The target was a pectinesterase inhibitor domain-containing protein from an asterid plant. Its binding site was a largely helical surface, on which a nanobody met both aromatic and charged side chains. All structures and changes in binding described here came from computation rather than experiment.

Target sequence: MARPSLRLLSLTLFILYSADITKSTVPTNFIEASCSATRHPELCVKSLSIHANAIQKNPYILTQTALTVSLALAESTKANMLKLTSIKGLKAPEYGALKDCLDQIDDSVDRLSQSIREIEKLSEAQGEDFMWHKSNVQTWSSSALTDIKTCEEGFSGQTLDGKIKASVQGQVTNVEQLISNALALIKQCEAKH

Starting nanobody sequence: QVQLVESGGGLVQAGGSLRLSCAVSGRTFRINPVGWFRQAPGKEREFVATITPNGDYALYADSVKGRFTISRDTAKNMVFLQMNSLKIEDTALYYCAVGRPGGSDGYRLPSDYGYWGQGTQVTVSS

Predicted starting complex, target first:
């Protein structure tokens, strides 16, 4: 028998954790089913499940949330790259790759912002207007994805291996994967009855 | 710098056909809708048709639905308006325009468009 306070603390944490997990799993069935068709289903579920209460079973809120999470990471990635452009000892090829990527991320942020606003219009649309808005959301989100892929490719190859590449590569890949998932979720959106 | 040049207007008999072309330069073309508007003398500029950036969906004014078809060739930076079964009421100066980000639902308003051509005249005779 260990100390009573440790056992009480462990039991309390287990009860609270179990209750939180139970509440999360009931509303996440819709998220899990929707994410199963994405290229990165585990990331899709992980990134969206903390928003399960807001999403419920609404595919438009699901998709808008996926785009919003992508935008937030893109903005955080941009902020980190801006800091890196000012460090001492930055090599000219590294500076060039950062600046090129910052231009791509700026455009990607604009396209994601357009897409987020257009999802609201899509959720209210019917008939040909629905298809019009869905096509726009897909176009703008795809453009945002292409921007991030161009940034990621700009750091490819061994000539840029180093601390700068190591600092940004994971974040850029994560932004790419989040936008890719959001695109798959947009494709699943269908007009309301 | 976005430039739009319309062509293909002219005189045509009622019931006839014309095909308008719009050459669009600049990066804005590839990511924004493109529309056609028309203006008869003494009237306000009127929405005719608009098309998504990738060309897969279009919206039309009720007065032209079934008679006019908008299309685009993204590789050639061209937008087209095929006008069939023309009526005297279709007589107008026709403009193409490139949409601005954040336009209204369906991009049916002139305020949804940031760049305009000079127009091409279509005259339908009886």
């Amino acid at each position: 028998m260990a100390r009573p306070s440790l056992r009480l603390l462990s039991l309390t944490l287990f009860i609270l954790y179990s209750a939180d997990i139970t509440k999360s799993t009931v509303p996440t069935n819709f998220i899990e089913a929707s994410c199963s068709a994405t290229r990165h289903p585990e990331l899709c579920v992980k990134s969206l499940s903390i928003h399960a209460n807001a999403i419920q079973k609404n595919p438009y809120i699901l998709t808008q949330t996926a785009l919003t999470v992508s935008l937030a990471l893109a903005e955080s990635t941009k902020a980190n790259m801006l800091k890196l452009t000012s460090i001492k000892g930055l090599k000219a090829p590294e500076y060039g790759a950062l600046k090129d990527c910052l231009d791509q991320i700026d455009d990607s942020v604009d396209r994601l912002s357009q897409s987020i606003r257009e999802i609201e219009k899509l959720s209210e649309a019917q008939g040909e207007d629905f298809m019009w808005h869905k096509s726009n959301v897909q176009t703008w989100s795809s453009s945002a994805l292409t921007d991030i892929k161009t940034c990621e490719e700009g750091f490819s190859g061994q000539t840029l291996d180093g601390k700068i590449k190591a600092s940004v590569q994971g974040q850029v890949t994560n932004v790419e994967q989040l936008i890719s998932n959001a695109l798959a979720l947009i494709k699943q959106c269908e007009a309301k009855h | 710098q976005v430039q739009l040049v319309e062509s293909g207007g002219g005189l045509v008999q009622a019931g006839g056909s014309l095909r308008l072309s719009c050459a669009v330069s600049g990066r804005t073309f590839r990511i924004n809708p493109v529309g056609w508007f028309r203006q008869a003398p003494g009237k306000e500029r009127e929405f005719v048709a608009t098309i998504t950036p990738n060309g897969d969906y279009a919206l039309y004014a009720d007065s032209v639905k079934g008679r006019f078809t908008i299309s685009r060739d993204t590789a050639k930076n061209m937008v087209f308006l095929q006008m069939n079964s023309l009526k005297i009421e279709d007589t107008a100066l026709y403009y193409c325009a490139v949409g601005r980000p954040g336009g209204s639902d369906g991009y049916r308003l002139p305020s949804d468009y940031g760049y305009w051509g000079q127009g091409t005249q279509v005259t339908v005779s009886s």

Residues are numbered sequentially along each chain, without an antibody numbering scheme. In the starting model, nanobody residues from all three CDR loops gathered around the target's Trp132. CDR1 reached toward target Asp107, Arg111 and Trp140, CDR2 covered Ser135 and Thr139, and CDR3 ran past Gln114, Lys121 and His133. This nanobody served as the initial lead.

The first design carried G102R in CDR3, where the glycine had only grazed the target's Gln114. Of the two, the variant was predicted to be the better binder. Arg102 lay against target Arg117 despite their like charges, and the nanobody's Pro101 gained a backbone hydrogen bond to Gln114. Arginines can stack, but replacing a flexible glycine may also have steadied the loop. G102R was kept.

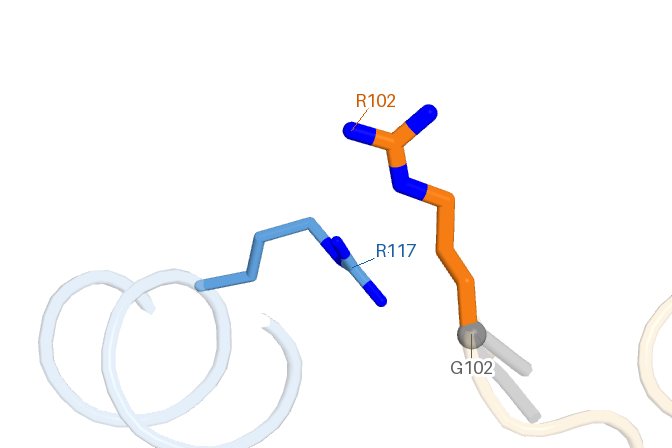
G102R beside target Arg117, with the old side chain gray, the new one orange and target residues blue. The close-ups each come from a single predicted structure, whose polar contacts are dashed; the description keeps to bonds found in a majority of the models.

F29R replaced a CDR1 phenylalanine that had no consistent contact with the target. Given this substitution, the variant was expected to surpass the current lead in binding. Arg29 formed salt bridges with target Asp107 and Asp147 and a hydrogen bond to Ser143, which probably outweighed its closeness to the positive Arg111. The lead now carried G102R+F29R.

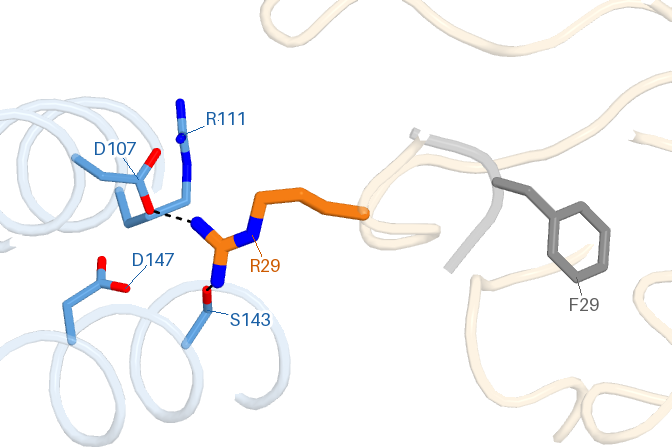
F29R with target Asp107, Arg111, Ser143 and Asp147, the old binder overlaid on the new pose.

L59Y+Y107G changed two residues that rested on target Trp132, with Leu59 in CDR2 also touching Glu128 and Asp129. Judged against the current lead, the variant's predicted hold was far looser, and it could not be placed reliably on the target. Losing the Tyr107 ring may have uncovered Trp132, or the larger residue at 59 may have crowded it. Neither substitution was kept.

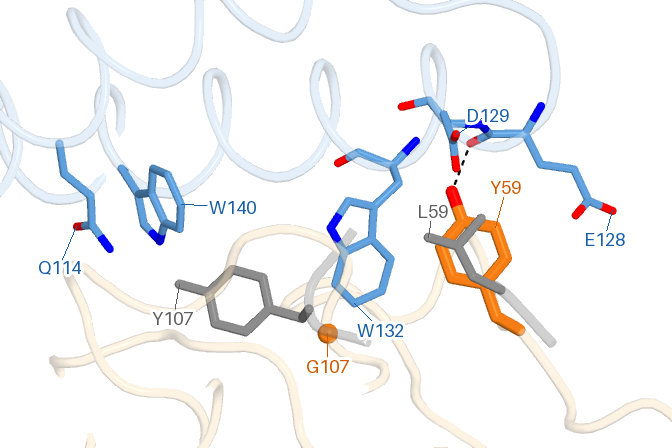
L59Y+Y107G with target Gln114, Glu128, Asp129, Trp132 and Trp140.

G106Y put a ring where a CDR3 glycine had brushed target Trp132 and His133. The current lead remained the better predicted binder by a wide margin. Tyr106 hydrogen-bonded to target Asp129 and pressed against it and His133, but the nanobody's Leu59 lost Asp129, and Asp105 traded its hydrogen bond to His133 for other contacts. The new interactions seemed to come at the expense of the surrounding fit.

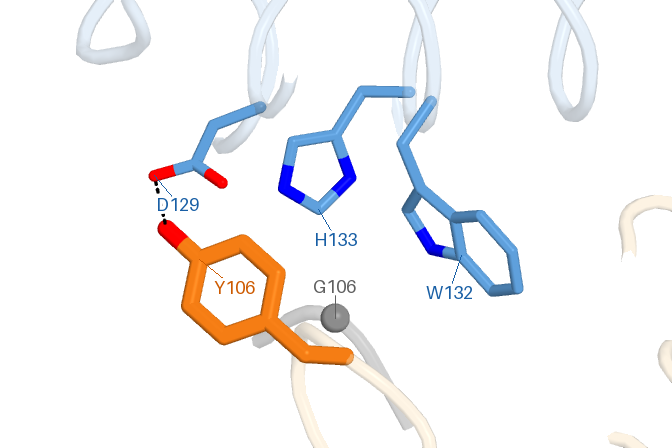
G106Y with target Asp129, Trp132 and His133.

D105Q+Y107F altered two CDR3 residues. Asp105 had hydrogen-bonded to target His133 while sitting near the like-charged Asp129, and Tyr107 had leaned on Trp132. The variant was expected to fall far short of the current lead. Phe107 kept Trp132 and reached Trp140, but Gln105 found no stable partner, and the nanobody's Pro101 lost its bond to Gln114. The missing hydrogen bonds may have mattered, though the two substitutions could not be judged separately.

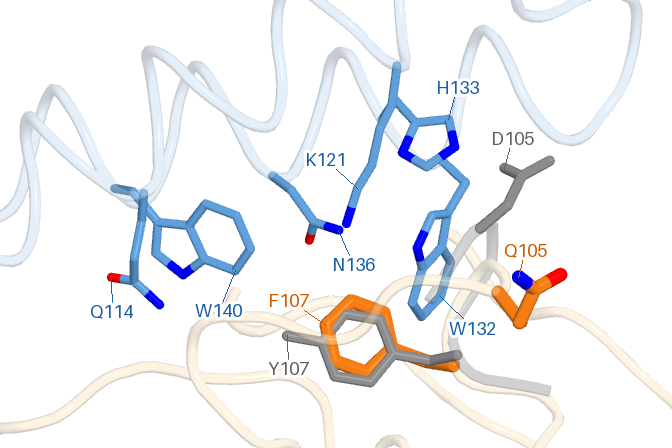
D105Q+Y107F with target Gln114, Lys121, Trp132, His133, Asn136 and Trp140.

N54H+S104Y involved two lightly engaged residues, Asn54 in CDR2 near target Ser135 and Thr139, and Ser104 in CDR3 near Lys121. The variant's modelled grip was much weaker than the current lead's. His54 only skimmed Thr139, and Tyr104 made no lasting contact. Elsewhere, contacts were both gained and lost, so they did not clearly explain the drop.

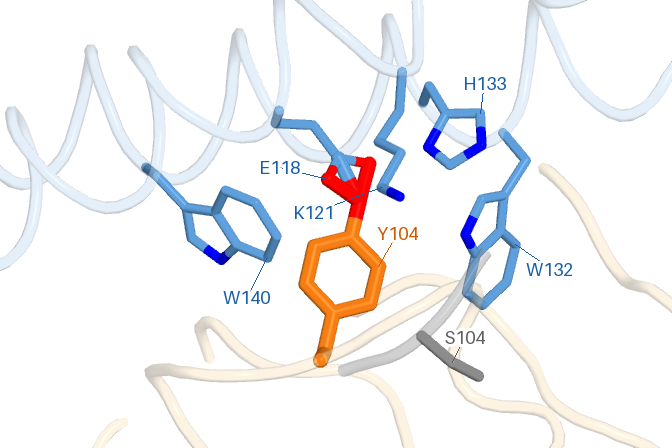
S104Y with target Glu118, Lys121, Trp132, His133 and Trp140.

R102K exchanged the arginine beside target Arg117 for another positive residue. Neither version emerged as the better predicted binder, and the lead kept its arginine. Lys102 hardly met Arg117, which suggested that the earlier gain at this position owed less to arginine stacking than to having a long side chain in place of glycine.

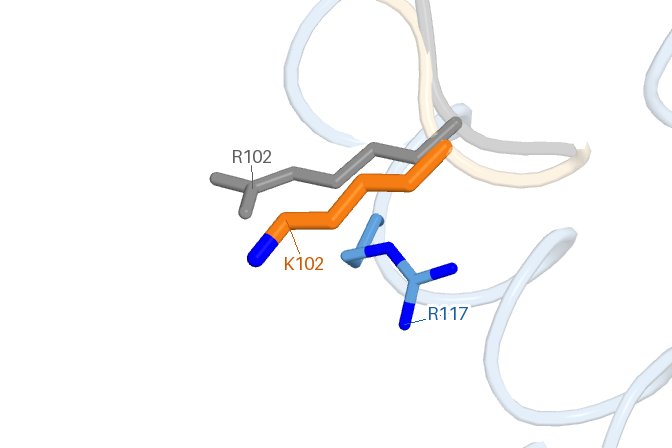
R102K beside target Arg117.

G106H returned to the glycine near target Trp132 and His133, with a smaller ring. The variant was expected to bind less well than the current lead. His106 contacted target Asp129, Trp132 and His133, hydrogen-bonding to the last of these. As with tyrosine, however, the nanobody's Leu59 lost Asp129 and its Asp105 lost the bond to His133. The milder penalty was consistent with less crowding.

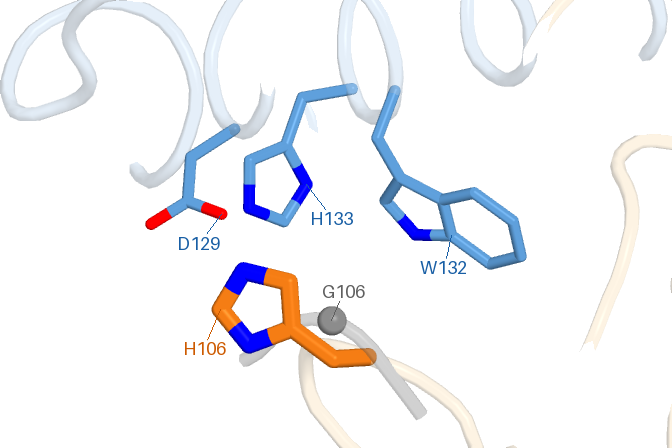
G106H with target Asp129, Trp132 and His133.

G106W gave the same lightly touching glycine the largest side chain of all. Compared with the current lead, the predicted hold was far looser, and no dependable bound arrangement emerged. Taken together, the three rings suggested that this position had little room, or that the loop needed a backbone shape that glycine adopts most easily.

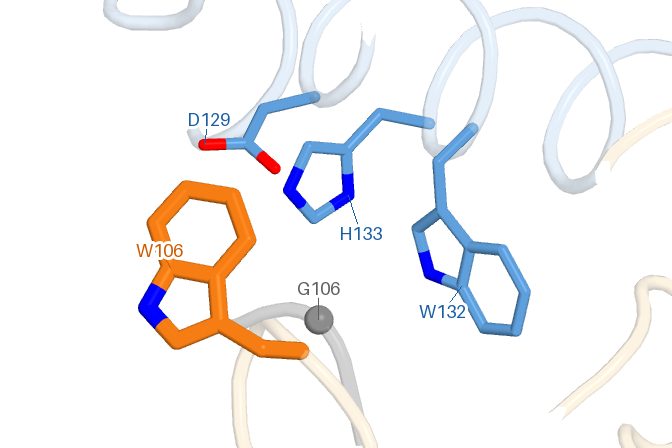
G106W with target Asp129, Trp132 and His133.

P33T replaced a CDR1 proline that sat against target Trp132. Of the two, the current lead was by far the better predicted binder. Thr33 still touched Trp132, but the loop's other contacts shifted. The nanobody's Arg29 lost its hydrogen bond to Ser143 and Ile31 left Arg111, while Arg30 engaged Asp107 and Arg111. The rigid proline had probably been holding CDR1 in register.

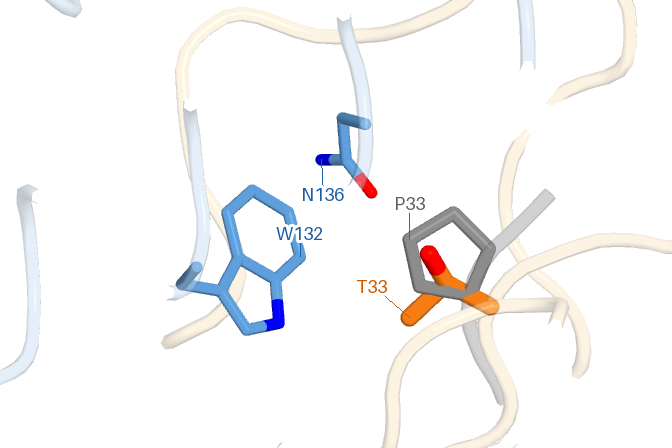
P33T with target Trp132 and Asn136.

T52I+N54D changed CDR2, where Thr52 nestled against target Trp132 and Ser135 and Asn54 lay loosely by Ser135 and Thr139. The variant was expected to trail the current lead badly. Its position on the target was too uncertain for contacts to be read, so extra bulk at 52 and a negative charge at 54 both remained possible causes.

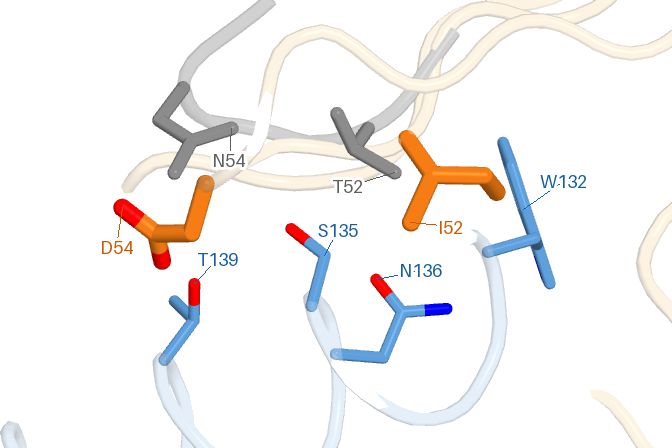
T52I+N54D with target Trp132, Ser135, Asn136 and Thr139, the variant overlaid on the earlier design's pose.

N54K+D105F replaced that same peripheral asparagine, along with the aspartate that bonded to target His133 near Asp129. Against the current lead, the variant's predicted hold was firmer. Lys54 remained a marginal contact, whereas Phe105 spread across target Lys121, Ala125, Asp129 and His133. The nanobody's Gly106 gained a backbone hydrogen bond to His133, although Arg29 lost Asp147. Trading charge repulsion for broad packing was a plausible explanation, but neither substitution was tested alone. Both joined G102R+F29R in the lead.

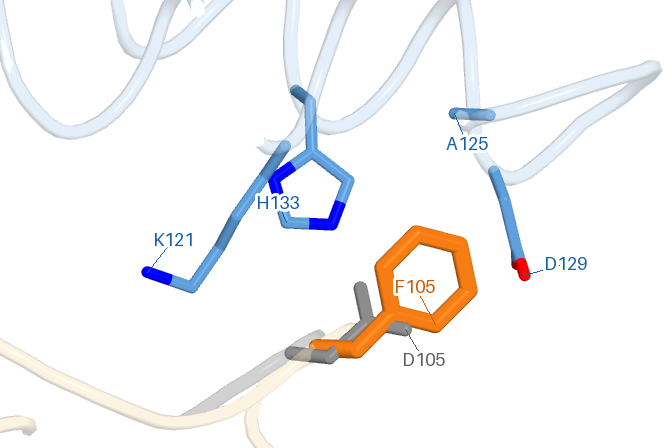
D105F with target Lys121, Ala125, Asp129 and His133.

T52S removed a single methyl group from the threonine touching target Trp132 and Ser135. The new lead was predicted to be much the better binder of the two. Ser52 kept Trp132 but no longer packed against Ser135, and the bond from the nanobody's Gly106 to His133 disappeared. The methyl group probably filled a small space that helped seat the nanobody.

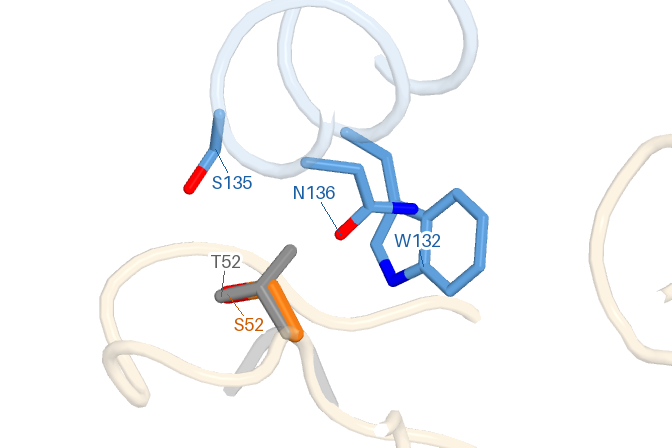
T52S with target Trp132, Ser135 and Asn136.

T52S+S104P paired that substitution with a proline in place of Ser104, which had just reached target Lys121 and His133. This variant was also expected to fall far below the current lead. Ser52 again lost Ser135, Pro104 only skirted target Arg117, Glu118 and Lys121, and the nanobody's Arg29 lost its salt bridge to Asp107. The proline offered no rescue, though its own effect was unclear because T52S alone had been so costly.

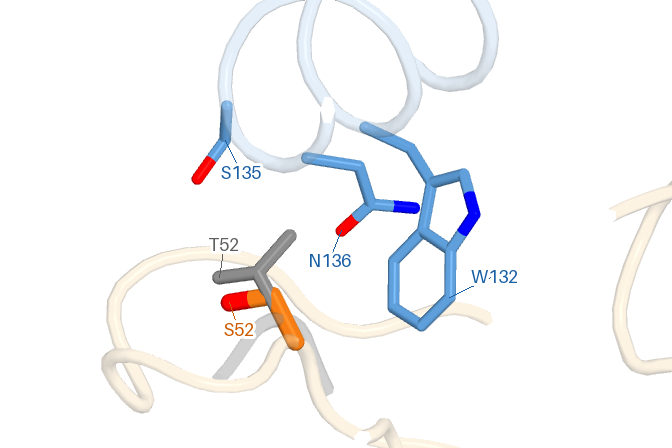
T52S with target Trp132, Ser135 and Asn136, in the design that also carried S104P.

P53A trimmed a CDR2 proline that rested on target Thr139. The variant's computed grip was weaker than the current lead's. Ala53 scarcely reached Thr139, and although the nanobody's Lys54 settled against Ser135, Gly106 lost its bond to His133. The proline ring likely supplied both contact surface and loop stiffness.

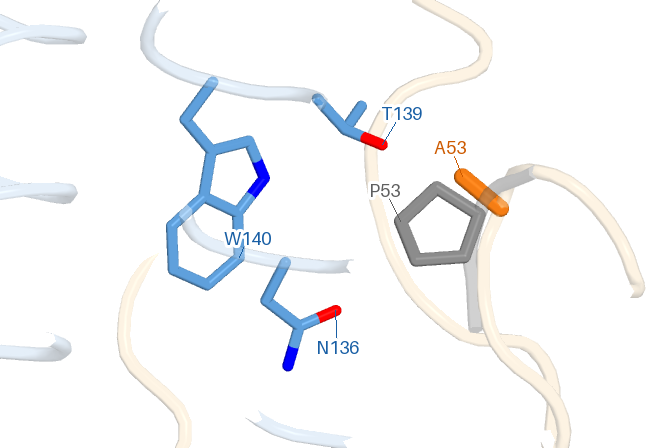
P53A with target Asn136, Thr139 and Trp140.

D56E+A58L enlarged two CDR2 residues. Asp56 had hydrogen-bonded to target Ser135, and Ala58 had lain at the fringe of Glu128 and Trp132. The current lead was favored as the far better predicted binder, and the variant gave no trustworthy model of the complex. The longer acid may have overshot Ser135, or the leucine may have lacked room.

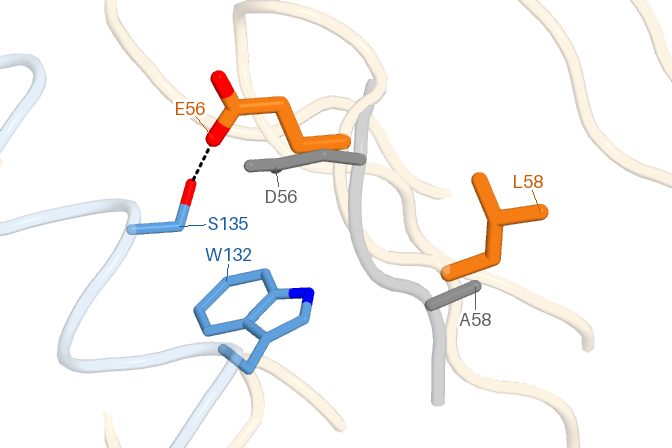
D56E+A58L with target Trp132 and Ser135.

The best design overall was therefore F29R+N54K+G102R+D105F. It was predicted to bind far better than the starting nanobody, with a confidently modelled interface.

Final nanobody sequence: QVQLVESGGGLVQAGGSLRLSCAVSGRTRRINPVGWFRQAPGKEREFVATITPKGDYALYADSVKGRFTISRDTAKNMVFLQMNSLKIEDTALYYCAVGRPRGSFGYRLPSDYGYWGQGTQVTVSS

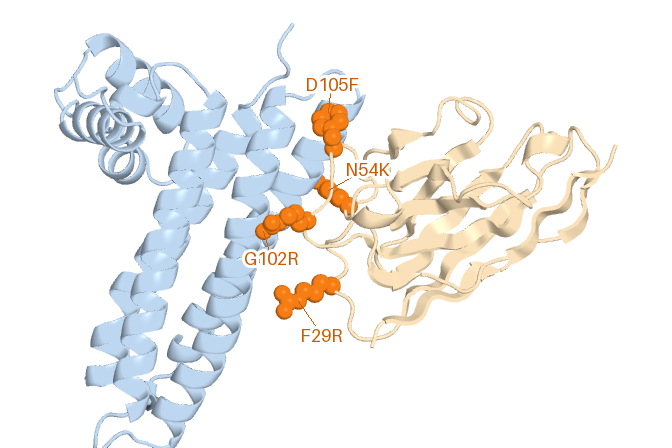
The final complex, with the target pale blue, the nanobody pale orange and the side chains that differ from the start as orange spheres.

For this target, the predictions favored preserving the close fit around Trp132, formed by the nanobody's Pro33, Thr50, Thr52, Tyr57, Leu59 and Tyr107. Position 52 preferred threonine to serine, and positions 33 and 53 did best with proline. The best design also retained Ile31 against target Trp140, the hydrogen bond from Asp56 to Ser135, and salt bridges from Lys65 and Arg108 to target Glu128 and Asp129.

The predicted gains came around this core, from arginine at nanobody position 29 facing target Asp107, and from arginine or lysine at 102 near Arg117. Phenylalanine at 105, lying over target Lys121, Ala125, Asp129 and His133, was favored in combination with lysine at 54. The predictions argued against placing rings at Gly106, removing either proline or shrinking Thr52. They also showed that added contacts could accompany weaker expected binding when neighboring interactions were disturbed.